Designing a minibinder for a Syntrophobacter fumaroxidans methyltransferase

The binder covers an exposed strand of the target, the long loop that follows it and parts of nearby helices, a surface that mixes hydrophobic and charged side chains. The target is methyltransferase type 11 from Syntrophobacter fumaroxidans, and the binder is a helical protein of 94 residues. All structures and binding effects here are computed predictions, not laboratory measurements.

Target sequence: METDSGDRYRRLAPLYDGLTAPFLWSVRSDIRRIVQECGYRTVLDVCCGTGRMAMMLHGSGFSVSAVDLSPSMLARARKNSPPGIRYFLEDAARLHFQTASFDCAIISFALHEMNPSKRMHVLAETSRVTRKGGAIIVADYIRPRGMLANGFRAVVNIVERIAGKDHHANYVTFVREGGLEPLAAGLGMKLTVRRRAFMDNAAVMVIEANGTPRTLI

Starting binder: MLSLDELFRKQREAQDRRRASGGRDREAEIEVMAVQQAIQAAAGLPPPIELIREEIRRYARRPEALGEGPLDLYERSLEIYDPAAAERFRRERR

The target's strand runs from Arg86 to Leu89, and its loop continues through Arg94, His96 and Gln98. Each design modifies the best design so far and is compared with it.

Design 1. Together, Gln15Arg, Gln40Glu and Leu45Trp are predicted to be strongly detrimental to binding. The model finds no reliable placement for the binder. Originally, Gln15 in helix 1 hydrogen-bonds to the backbone of target Arg94, Gln40 in helix 2 to that of Tyr87 and Leu89, and loop residue Leu45 rests against the strand. Arginine could repel target Arg94, glutamate lacks an amide donor, and tryptophan may be too bulky, but these effects cannot be separated.

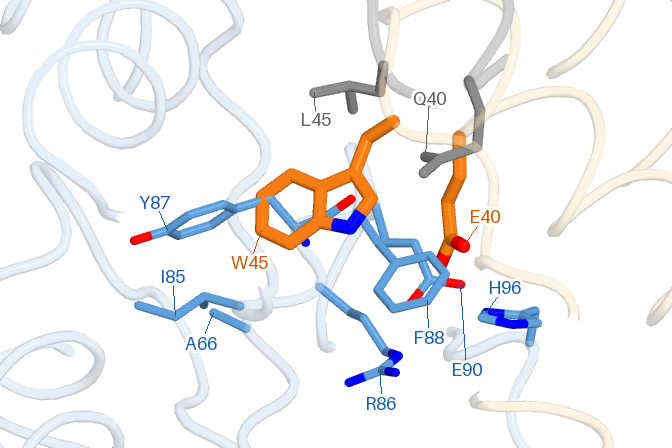
Leu45Trp and Gln40Glu overlaid on the earlier pose near target Arg86, Tyr87 and Phe88, with old side chains gray, new ones orange and target residues blue. Dashes in these pictures mark polar contacts in a single prediction; the text goes by what most predictions agree on, which may be fewer bonds.

Design 2. The variant with Glu54Asp and Pro70Glu is predicted to bind about as strongly as the starting design, which stays. Glu54 in helix 3 only grazes the target, Pro70 in helix 4 makes no lasting contact, and neither replacement engages it. The binder shifts and its Arg19 loses a salt bridge to target Glu125, at no evident net cost.

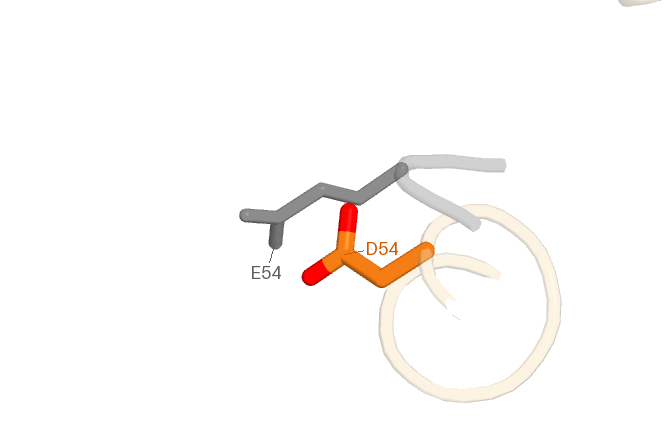
Glu54Asp, with the old binder overlaid on the new pose and no target residue close enough to draw.

Design 3. For Arg18Leu, the computed effect on binding is very unfavorable. Arg18 in helix 1 hydrogen-bonds to the backbone of target Leu95 and His96, which a leucine side chain cannot do, and the variant has no dependable pose. That bonding seems to outweigh any repulsion from nearby target Arg128.

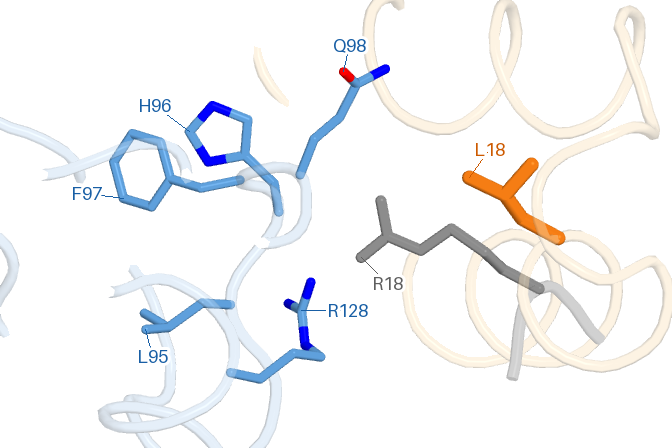
Arg18Leu beside target Leu95, His96 and Arg128.

Design 4. Arg12Tyr with Asp16Asn is expected to be highly detrimental to binding. Both helix 1 positions meet target Arg94, Arg12 by packing and Asp16 through a salt bridge, and the variant cannot be placed with confidence. Neutralizing the aspartate is a plausible cause, though the tyrosine may contribute.

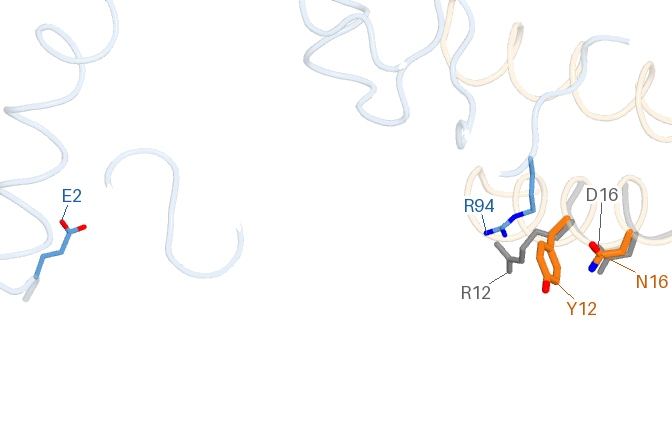
Arg12Tyr and Asp16Asn near target Arg94 and Glu2.

Design 5. The Gln36Asn variant is predicted to bind far less strongly than the starting design. Gln36 in helix 2 lies against target Glu90 and His96 and hydrogen-bonds to the backbone of Leu89. Asparagine keeps the amide but is one carbon shorter, so it probably cannot reach that backbone. No trustworthy pose emerges.

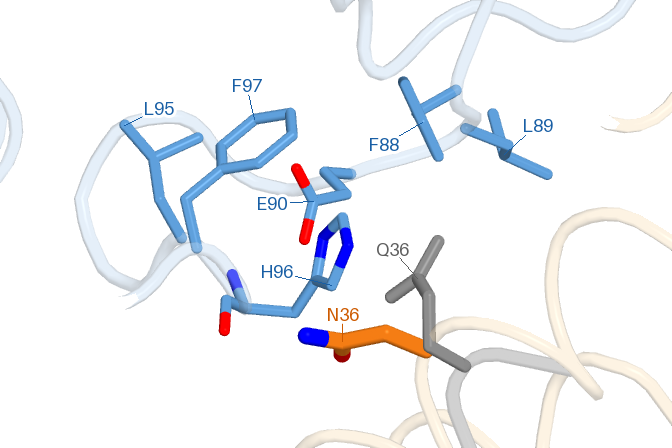
Gln36Asn overlaid on the earlier pose near target Leu89, Glu90 and His96.

Design 6. The prediction for Tyr59Val is unfavorable. Neither residue at this helix 3 position holds a contact with the target, yet the binder shifts. The contacts do not explain the loss, and the starting design remains the best so far.

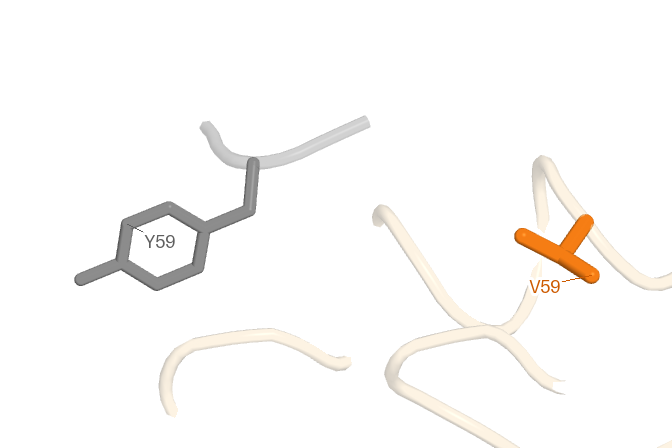
Tyr59Val, with the old binder overlaid on the new pose and no target residue within drawing range.

Design 7. As far as predicted binding goes, Leu51Asp with Arg62Leu is beneficial, and both carry forward. Position 51 in helix 3 trades packing on target Phe97 for a salt bridge with Arg86, while loop position 62 has no stable contact before or after. Binder Met33 also settles against target His96. The new charge pair is the likeliest explanation, although Leu51Asp is not tested alone.

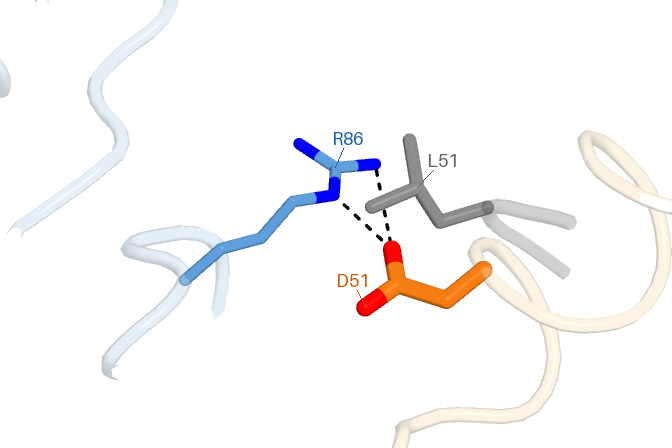
Leu51Asp beside target Arg86, with the old binder overlaid on the new pose.

Design 8. With Gln36Leu, Gln40Lys and Arg58Lys, modelled binding is much weaker than in design 7. Both glutamines hydrogen-bond to the backbone of the target strand, whereas Arg58 in helix 3 merely brushes target Gln98. Removing both amides probably explains why no convincing pose remains, but no single substitution can be blamed.

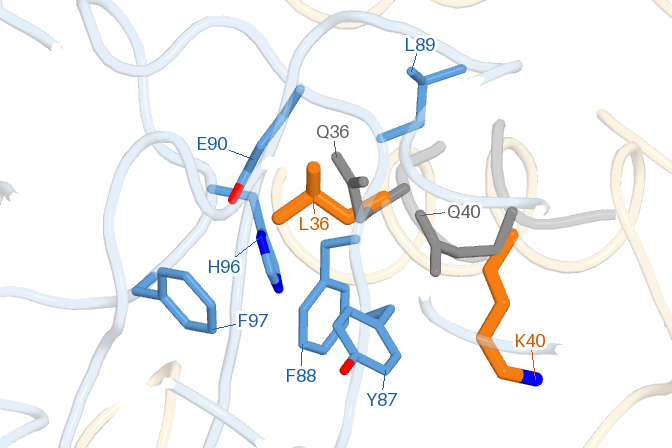
Gln40Lys and Gln36Leu overlaid on the earlier pose near target Tyr87, Phe88, Leu89 and His96.

Design 9. For Arg12Phe, Gln40Asn and Pro47Gln together, the computed call is favorable, making this the best design so far. Phe12 keeps the packing on target Arg94, removes a positive charge beside it and adds a backbone hydrogen bond. Asn40 retains the bonds to the backbone of target Tyr87 and Leu89, so a shorter amide fits here. Loop residue Gln47 lies against target Phe88, where proline made no lasting contact. Binder Glu55 and Tyr59 also reach target His96 and Gln98, respectively. The credit belongs to the three substitutions as a set.

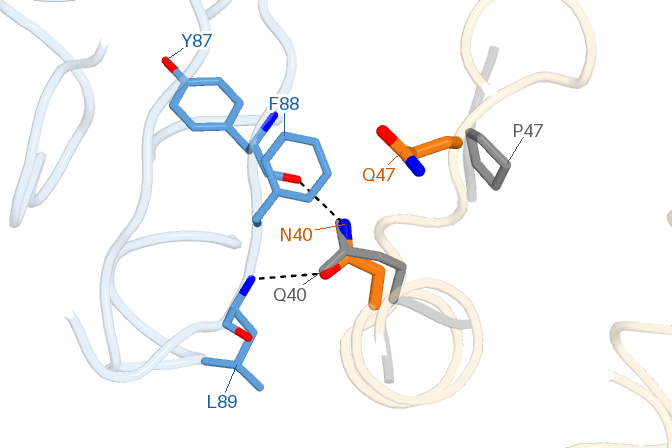
Gln40Asn and Pro47Gln beside target Tyr87, Phe88 and Leu89.

Design 10. The combination of Asp16Phe, Gln36Ile and Ala43Phe is predicted to be severely detrimental. Phe16 gives up the salt bridge with target Arg94, and Ile36 loses the hydrogen bond to Leu89. Phe43 in helix 2 adds target Pro71 to its contact with Leu89, but the binder shifts, and its Leu4 and Phe8 come away from Leu89. The added hydrophobic bulk apparently cannot make up for these losses.

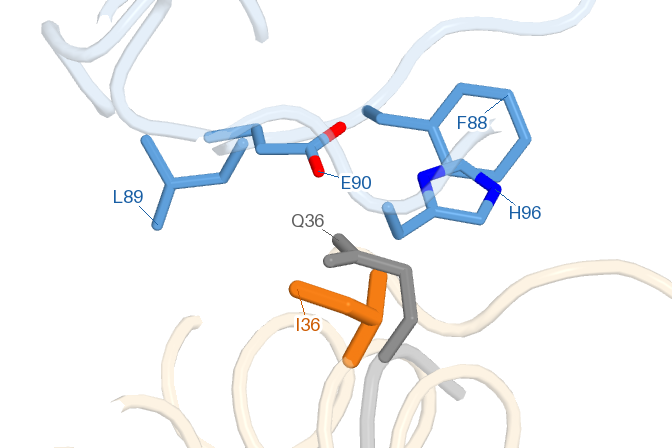
Gln36Ile beside target Phe88, Leu89, Glu90 and His96.

Design 11. The Phe12Asp variant is expected to bind far less strongly than design 9. Phenylalanine packs against target Arg94, and with aspartate the pose becomes uncertain. Although an acid might seem a natural partner for arginine, this position appears to need a larger side chain to cover it. Nearby target Asp91 may also repel the acid.

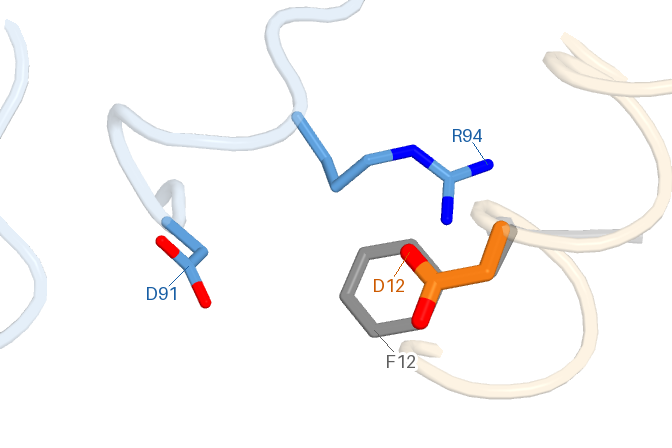
Phe12Asp overlaid on the earlier pose near target Asp91 and Arg94.

Design 12. Gln36Tyr is rated very unfavorable for predicted binding. The ring still touches target Phe88 and His96, but the contact with Glu90 and the hydrogen bond to the Leu89 backbone disappear. New bonds from binder Arg18 and Gln47 do not compensate, suggesting that packing alone is insufficient at position 36.

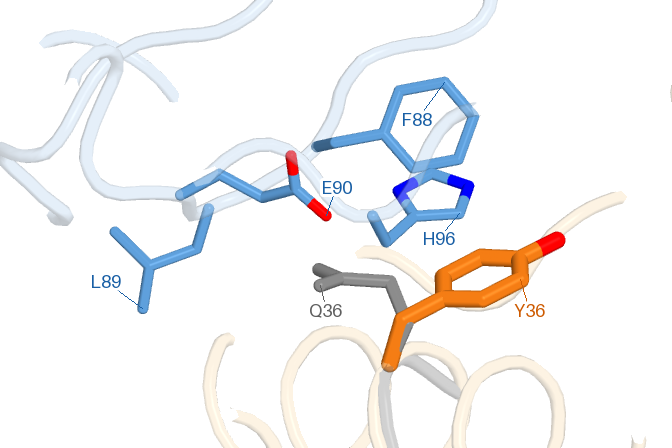
Gln36Tyr beside target Phe88, Leu89, Glu90 and His96.

Design 13. Arg18Ser, Val32Ser and Gln36Leu together do major harm to modelled binding. Ser18 no longer reaches the backbone of the target loop, and Ser32 in helix 2 loses valine's contact with target His96. Leu36 preserves glutamine's packing but not its hydrogen bond. The result agrees with designs 3 and 12, while leaving the importance of Val32 unresolved.

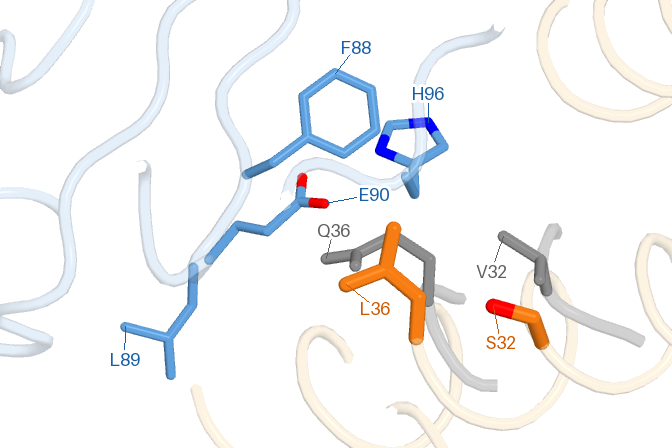
Gln36Leu and Val32Ser near target Phe88, Leu89, Glu90 and His96.

Design 14. The Glu55Asp variant is predicted to bind more strongly than design 9 and replaces it. This helix 3 acid exchanges a hydrogen bond to target His96 for a salt bridge with Arg86. Binder Asp51 pairs with that arginine again, and Gln47 hydrogen-bonds to it and to the backbone of target Tyr87. The shorter acid seems to organize a cluster that outweighs the loss of binder Gln15's contacts with target Arg94 and Arg18's bond to Leu95.

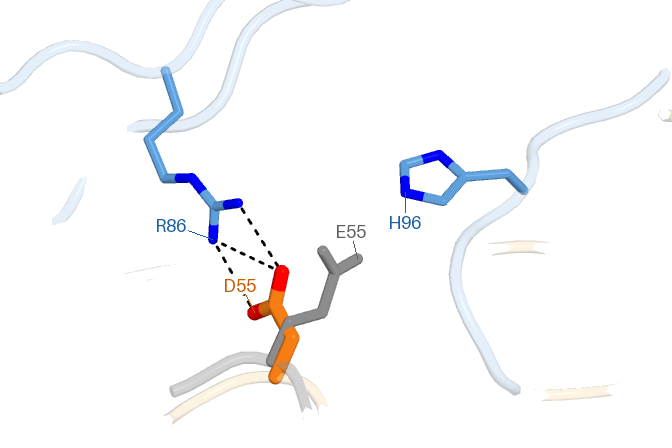
Glu55Asp with target Arg86 and His96.

Design 15. For Phe12Ile with Gln36Asn, the predicted effect is unfavorable. Ile12 still packs on target Arg94 but loses the backbone hydrogen bond. Asn36 bonds to target Glu90 and His96 instead of the Leu89 backbone, and leaves Phe88. This fits the reach problem inferred in design 5, though either substitution could contribute.

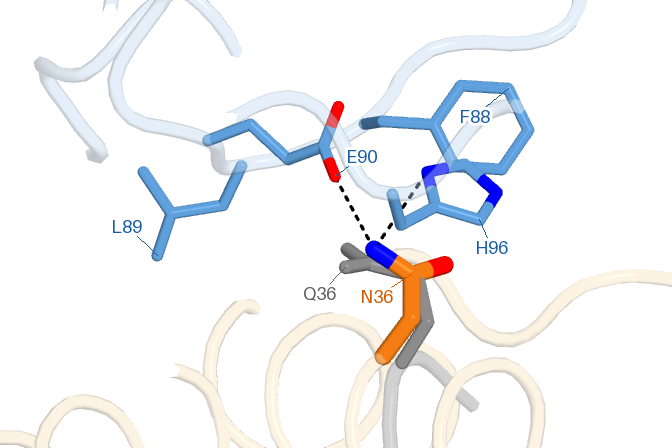
Gln36Asn beside target Phe88, Leu89, Glu90 and His96.

Design 14 is the best overall, carrying Arg12Phe, Gln40Asn, Pro47Gln, Leu51Asp, Glu55Asp and Arg62Leu. It is predicted to bind far better than the starting design, with a confidently modelled interface.

Final binder: MLSLDELFRKQFEAQDRRRASGGRDREAEIEVMAVQQAINAAAGLPQPIEDIREDIRRYARLPEALGEGPLDLYERSLEIYDPAAAERFRRERR

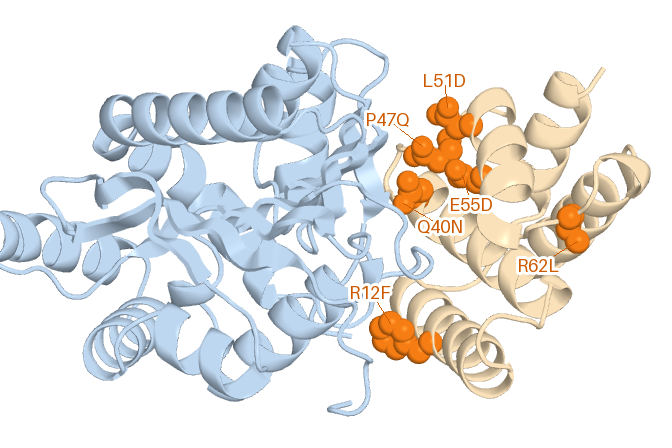
The final complex, with the target pale blue, the binder pale orange and side chains that differ from the start as orange spheres.

The predictions favor a binder that hydrogen-bonds to the target's exposed backbone, using glutamine at 36, an amide at 40 and arginine at 18. They favor aspartates at 51 and 55, supported by Gln47, around target Arg86, and phenylalanine at 12 with aspartate at 16 against target Arg94. Binder Leu4, Phe8, Ile39 and Ala43 provide hydrophobic cover for target Leu89, though their individual contributions are untested. The changes to avoid are shorter, aliphatic or aromatic residues at 36, loss of the arginine at 18, and aspartate at 12. Charging position 40 or neutralizing position 16 also looks risky, although that evidence comes only from combined substitutions.